One phenylalanine in the binding site of calglandulin, from Bifurcata, stands on a loop, while the site's other phenylalanines lie in helices. Methionines, leucines and acidic residues supply much of the remaining surface.

The target sequence is: MAHWLSEEQLAIFKEAFSHFDQDGNGSVSPDELGTVMRSLEHVLSHLGEKFTDERMDAMVKEADVDGNGKVNYEEFLRLMMEL

Our binder has 94 residues and meets the target with three helices. It starts as: SRVKKRVRNKAKDGVEVLKAIRRAIIKAQKAGDKKIVHKLKITAIGLTGYVVIELFRAGLISKKTRRQILKNLRKLADNDFKALKNIIDLLEGV

Predicted complex (target, then binder):
Amino acid sequence: MAHWLSEEQLAIFKEAFSHFDQDGNGSVSPDELGTVMRSLEHVLSHLGEKFTDERMDAMVKEADVDGNGKVNYEEFLRLMMEL
Amino acid sequence: SRVKKRVRNKAKDGVEVLKAIRRAIIKAQKAGDKKIVHKLKITAIGLTGYVVIELFRAGLISKKTRRQILKNLRKLADNDFKALKNIIDLLEGV
Repeated sequence: MAHWLSEEQLAIFKEAFSHFDQDGNGSVSPDELGTVMRSLEHVLSHLGEKFTDERMDAMVKEADVDGNGKVNYEEFLRLMMEL
Repeated sequence: SRVKKRVRNKAKDGVEVLKAIRRAIIKAQKAGDKKIVHKLKITAIGLTGYVVIELFRAGLISKKTRRQILKNLRKLADNDFKALKNIIDLLEGV
């Protein structure tokens, strides 16, 4: 039996994906990942959490290199529904 | 292989970001800042999804571990923030 998400859980997962998919094109690109990571750094700094730009930059750079940097929303949901 | 090493490095970097998010959530909860807690939660869920998909595509994550992470993502969506620690521990074991 597939594990089904509640409507409330699904809304949260959609919000999470939309936070990254700023274009609304159904995919998260390396550029969009970078934008989210820089925004996150600002929030963390406000809370007194220091996180090095080097690690965030490396994460974005590695996403660019492998050509599979785009994350598709439908792929995300399929994995979350446990097939 | 070179692809698997890059994906493992991405996952390691993602885990360190998730740890920073978790520490920030604890601080924001203590401050009563529900808006920031929500924003950090949303970011943690999205980042976890990203890391799991990369690991799955590279064949580096078992079905059992993926199911455990999914279970904890649903708990995190329901504001069970202990689930974020569980996600971090599960990803570190990959």

Every structure here is a model, and each gain, loss or tie in binding is computed rather than measured. Each step makes substitutions in the best binder so far, called the reference, and is compared with it.

Step 1 combines K27R and Y50Q, and predicted binding deteriorates sharply. In the reference, K27 forms a salt bridge with target E49, and Y50 rests against target L33 and V71. The variant cannot be placed reliably on the target. Losing the aromatic ring is a plausible cause, but neither substitution is tested alone.

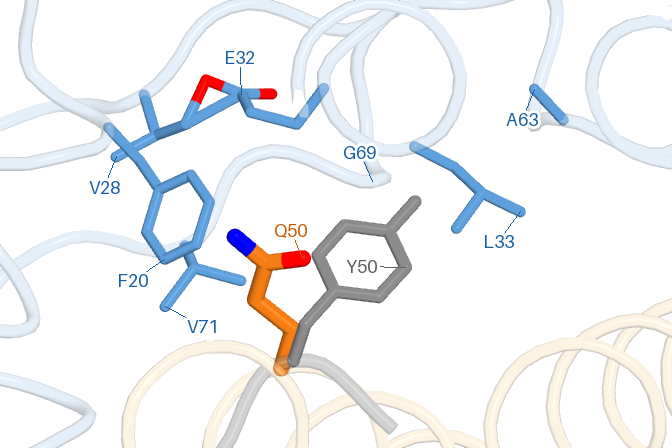
Y50Q near target V28, L33 and V71, with the old side chain gray, the new one orange and target residues blue. These views use one predicted model apiece and draw its polar contacts as dashes; the text goes by what most predictions agree on, which may be fewer bonds.

Step 2 changes the binder by R23H and A24H, and a large predicted impairment follows. R23 pairs with target E49, while A24 only grazes target L44, L47 and E49. Histidine probably sacrifices charge at one position and adds bulk at the other, though no trustworthy bound model is available to check this.

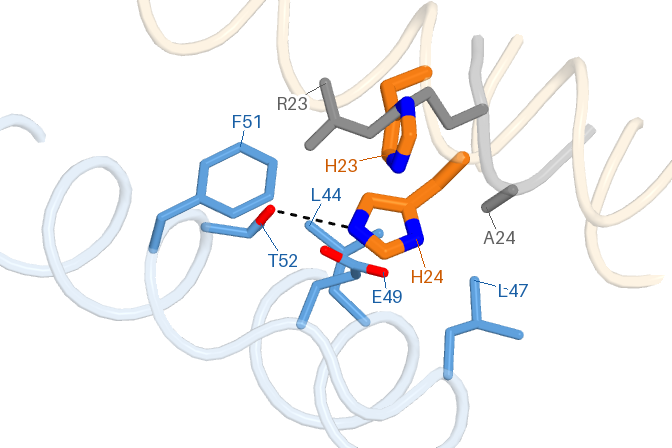
R23H and A24H beside target L44, L47 and E49.

In step 3, K10L taken alone is predicted to bind far more tightly than the reference. On helix 1, lysine reaches target E62 and forms a salt bridge with D66, whereas leucine settles against target M59 and A63. Nonpolar contact appears to be worth more here than the charge pair. K10L is carried forward.

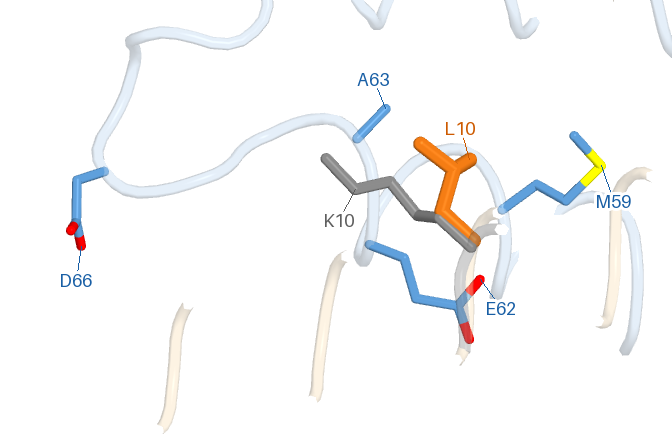
K10L among target M59, E62, A63 and D66.

Owing to A24R in step 4, the modelled complex weakens greatly. Where alanine makes only light contact, arginine lies against target V43, L44 and L47 and hydrogen-bonds to the V43 backbone. Binder R23, however, loses its packing against target E49. A long, charged side chain probably fits this nonpolar patch poorly.

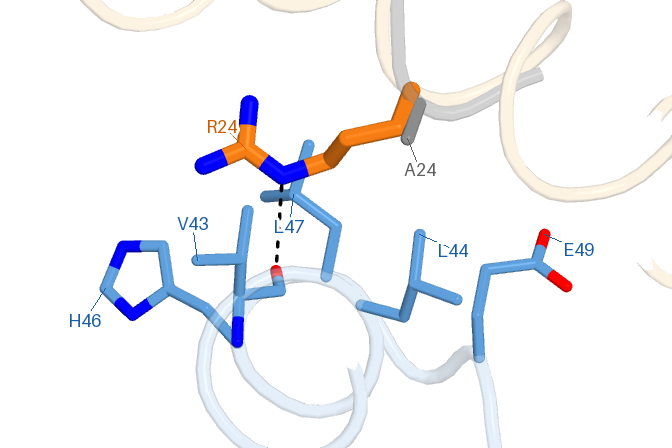
A24R beside target V43, L44 and L47.

Benchmarked against the reference, step 5's variant, D13Y with R57H, ranks about equally for predicted binding. Position 13 trades a salt bridge with target R55 for ring contacts with A58, M59 and E62. Position 57 trades its salt bridge with target E75 for a hydrogen bond. The substitutions may each be neutral, or they may cancel.

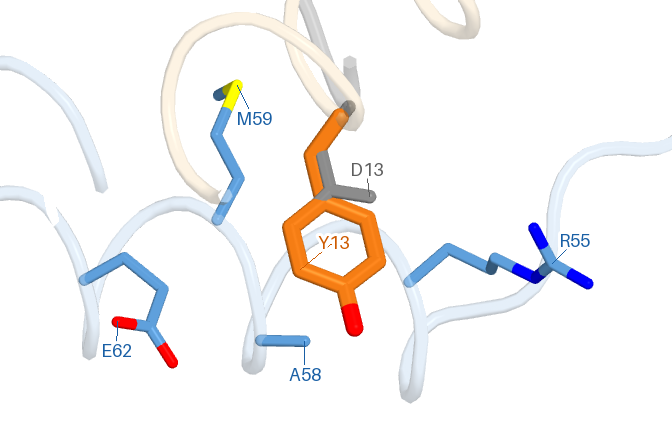
D13Y with target R55, A58, M59 and E62.

Were the binder to take on I21M and L47M, as in step 6, the expected result would be essentially unchanged binding. Position 21 still meets target L40, and position 47 still meets target M37 and M59. One flexible hydrophobic side chain can apparently stand in for another.

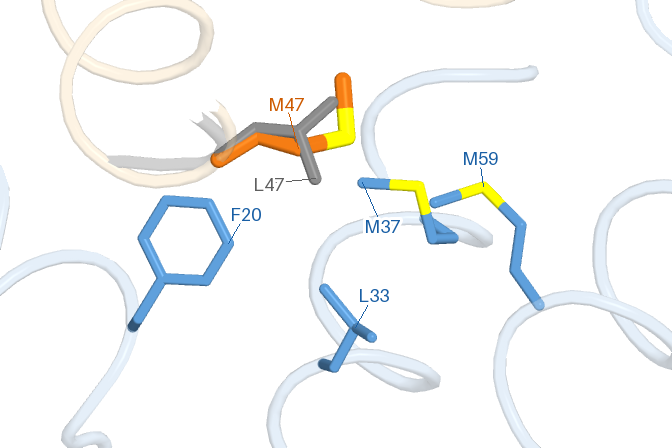
Binder L47M among target F20, L33, M37 and M59.

After G46I in step 7, computed binding deteriorates severely. This helix 2 glycine skims target A16, F20 and F76. Isoleucine pushes in among target F17, F20 and F76, while binder T43 loses its hydrogen bond to target H19 and binder I45 loses contact with target A16. The added bulk probably keeps the helix from seating closely.

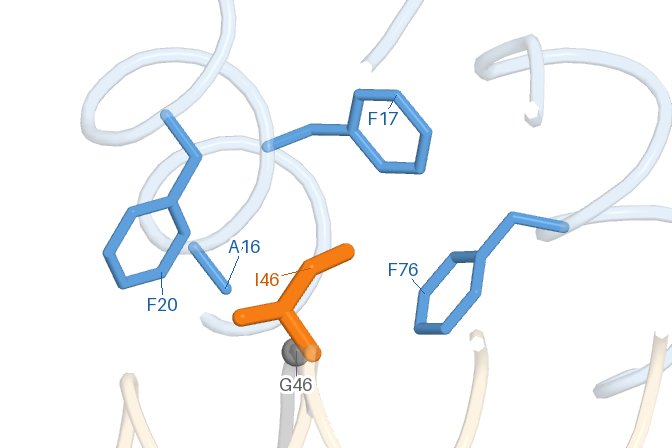
G46I facing target A16, F17, F20 and F76.

Step 8 changes the binder by K39E, with no net effect on predicted binding. Lysine only brushes target H19, S39 and V43, and glutamate only V43. So little contact may explain why reversing the charge is tolerated.

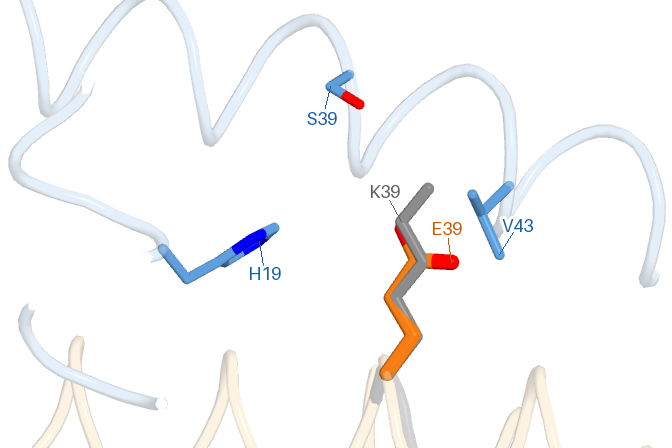
K39E near target H19, S39 and V43.

Taken alone, I42N in step 9 is expected to bind far less tightly. Isoleucine spans target I12, E15, A16 and H19. Asparagine hydrogen-bonds to E15 but no longer covers I12 or H19. The polar bond seems poor compensation for the surface given up.

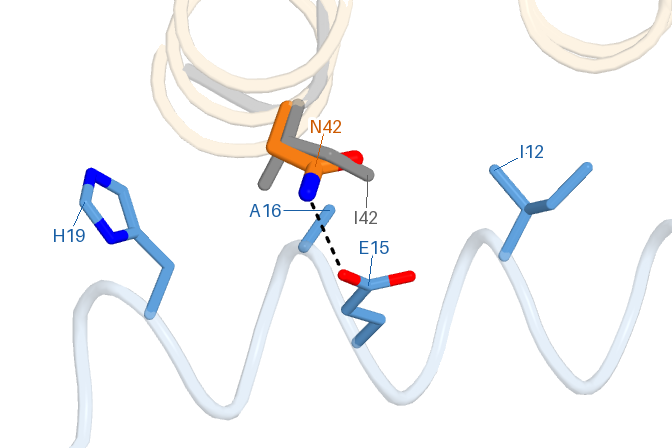
I42N against target I12, E15, A16 and H19.

With I45F in step 10, the complex is predicted to weaken markedly. The ring keeps isoleucine's contacts with target F13 and A16 and adds I12, but binder R74 and A77 both lose their hold on F13. The larger residue may be disturbing the fit of helix 3.

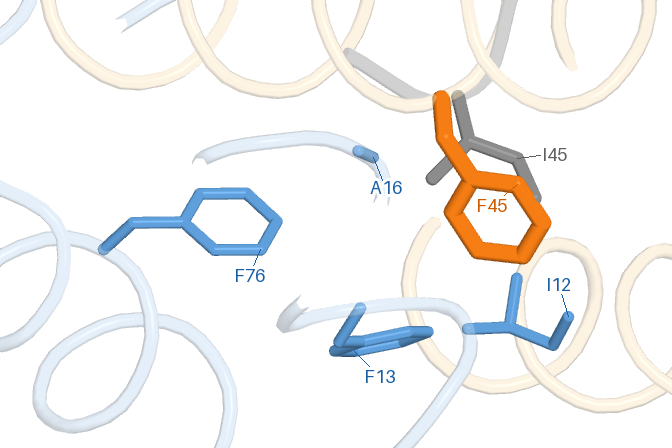
I45F beside target I12, F13 and A16.

Set against the reference, E16A in step 11 ranks about level in computed binding. Glutamate leans on target R55 without a salt bridge, and alanine touches both R55 and the loop phenylalanine, F51. The acidic group looks dispensable.

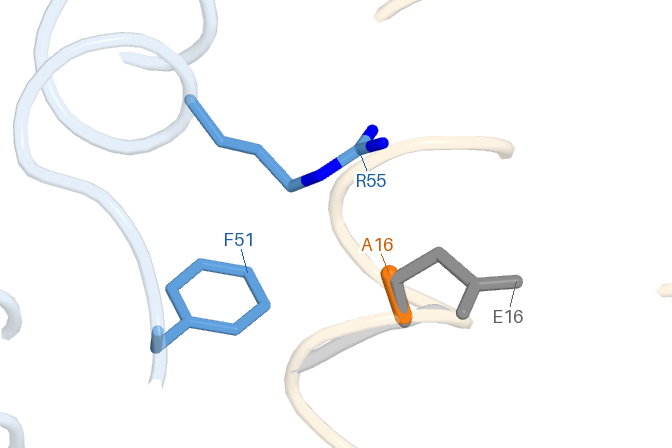
E16A with target F51 and R55.

Should the binder take on L47N, as in step 12, the predicted result is a loss of binding. Leucine nestles against target M37 and M59, which asparagine hardly reaches. Since methionine is tolerated here in step 6, the position seems to need a nonpolar side chain of sufficient reach.

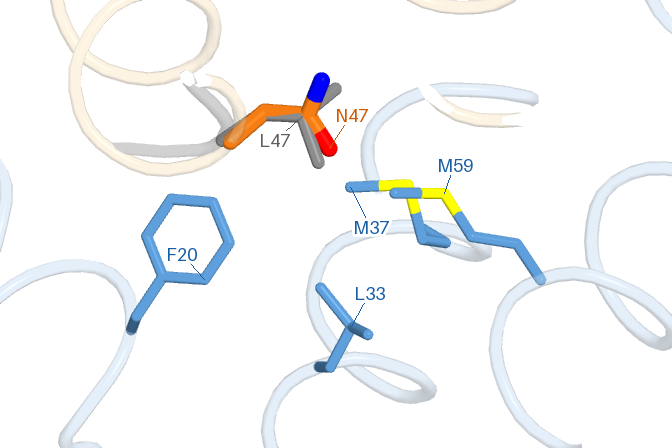
Binder L47N among target F20, L33, M37 and M59.

After R6A in step 13, predicted binding improves. Arginine rests on target V65, and alanine keeps that contact while adding E62. Binder R2 now also meets target V65, and binder A24 meets target L47. A smaller residue may let helix 1 settle better, even beside an acidic stretch. R6A joins K10L in the reference.

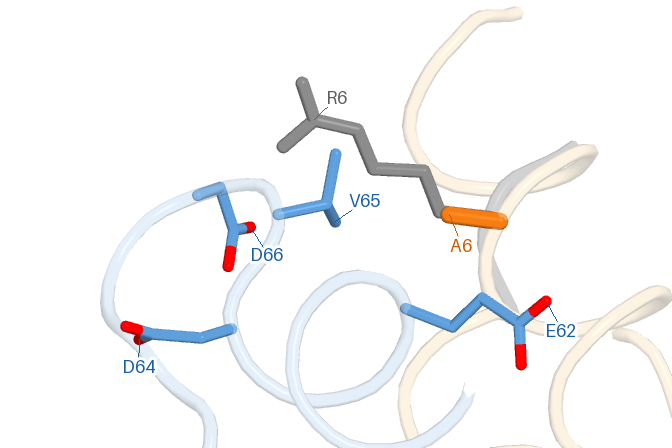
R6A near target E62, V65 and D66.

Step 14 alters the binder by I36L, and no net change in modelled binding follows. The side chain's contact moves from target V43 to target L47, and some neighboring contacts lapse. Either aliphatic shape appears acceptable, and the reference keeps isoleucine.

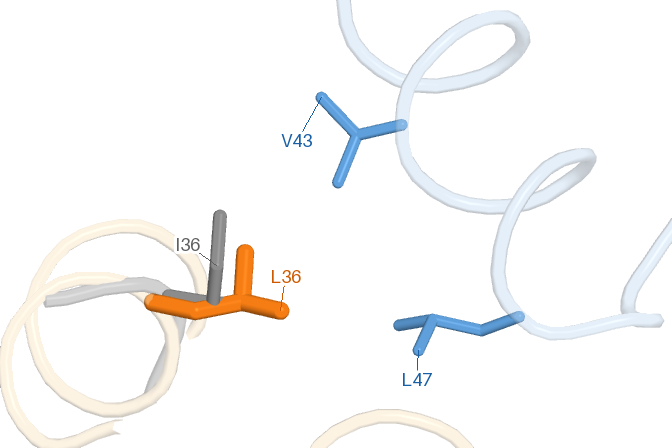
I36L beside target V43 and L47.

Taken together, K39L and E54R in step 15 are predicted to give tighter binding. Position 39 loosens its contact with target V43. At position 54, glutamate scarcely engages the target, whereas arginine forms a salt bridge with target D66 and hydrogen-bonds to the A63 backbone. The contacts point to arginine, but no variant isolates it. Both substitutions are carried forward.

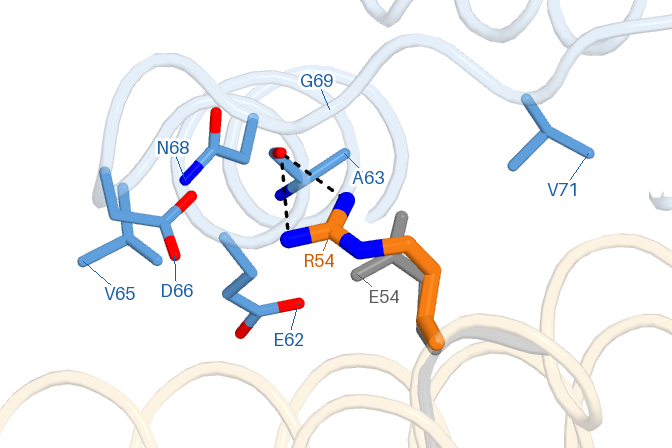
E54R with target A63, D66, N68 and V71.

With L70E in step 16, the modelled complex holds about as well as before. On helix 3, leucine touches target L79, M80 and E82. Glutamate keeps M80 but brings its charge near E82, which ought to be unfavorable. New contacts elsewhere, including a hydrogen bond from binder R66 to the target L83 backbone, may compensate.

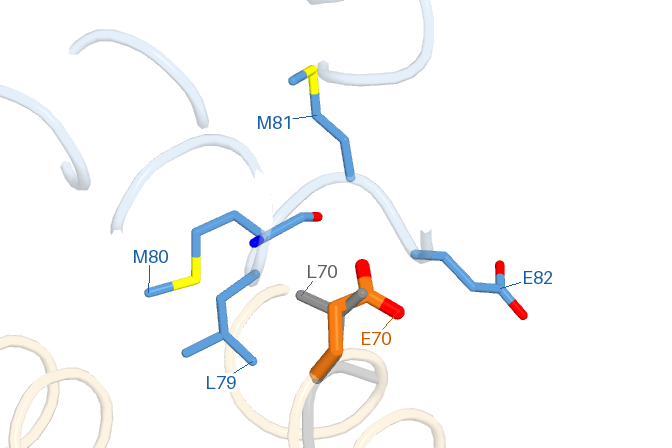
L70E near target L79, M80 and E82.

Compared with the reference, A20K in step 17 ranks about equally for predicted binding. Alanine lightly touches target L44 and E49, while lysine extends to target K50 and F51 and hydrogen-bonds to the K50 backbone. The contacts do not explain the lack of gain.

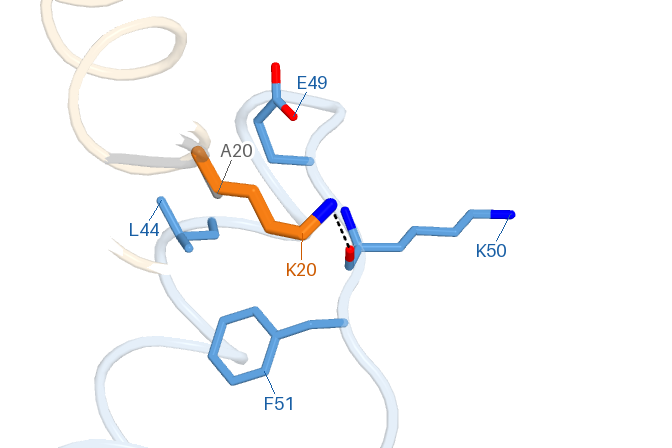
A20K beside target E49, K50 and F51.

Were the binder to adopt A24F and L40W, as in step 18, the result would be a large predicted loss of binding. In the reference, A24 sits against target L47, and binder L40 grazes target L40, V43, L44 and L47. The variant's placement is too uncertain to assign contacts. Two large rings may overcrowd this patch, though neither can be blamed separately.

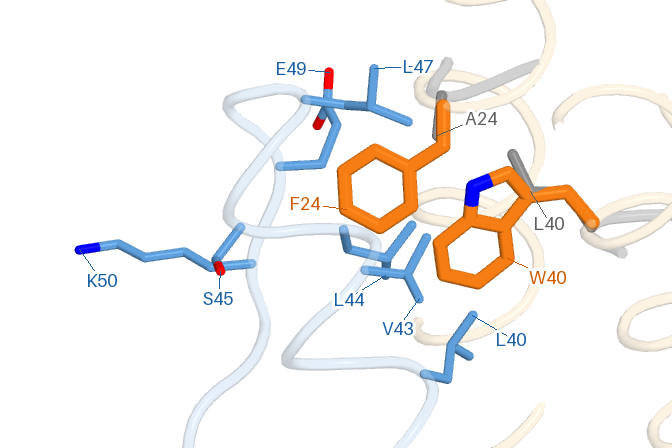
Binder L40W and A24F, laid onto the earlier design's pose, near target L40, V43, L44 and L47.

The best design overall comes from step 15. It carries R6A, K10L, K39L and E54R, has a confidently modelled interface, and is predicted to bind far better than the start.

Its sequence is: SRVKKAVRNLAKDGVEVLKAIRRAIIKAQKAGDKKIVHLLKITAIGLTGYVVIRLFRAGLISKKTRRQILKNLRKLADNDFKALKNIIDLLEGV

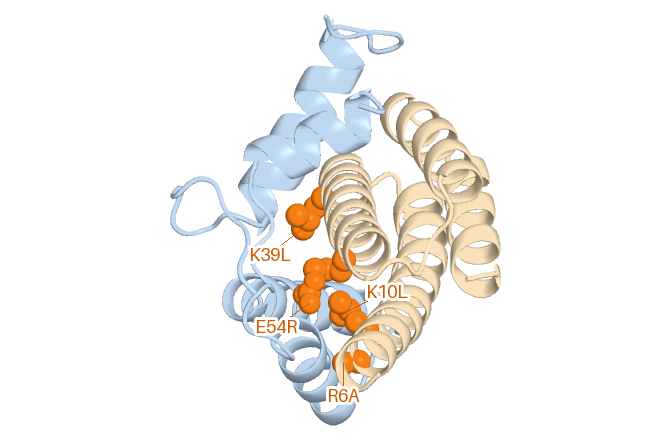
The whole final complex, with the target pale blue, the binder pale orange and side chains that differ from the start as orange spheres.

What, then, does this target want? The predictions favor a close, largely nonpolar fit along binder helix 2: isoleucine at 42 and 45 against the target helix bearing F13 and A16, glycine at 46 opposite the phenylalanines, and leucine or methionine at 47 against target M37. Binder Y50 and I53 extend this surface toward target V71, although their individual contributions are untested. On helix 1, they favor leucine at 10, against target M59 and A63, and alanine over arginine at 6.

Around that core, the best model pairs positive side chains with target acids: binder R23 and K27 with E49, R54 with D66, and R57 with E75. These positions change only in paired substitutions, so the case for each is less firm. Binder positions 16, 20, 36, 39 and 70 tolerate the replacements tried. The predictions argue against short polar residues at 42 and 47, and against extra bulk at 24, 45 and 46, where a side chain can gain contacts of its own while its neighbors lose theirs.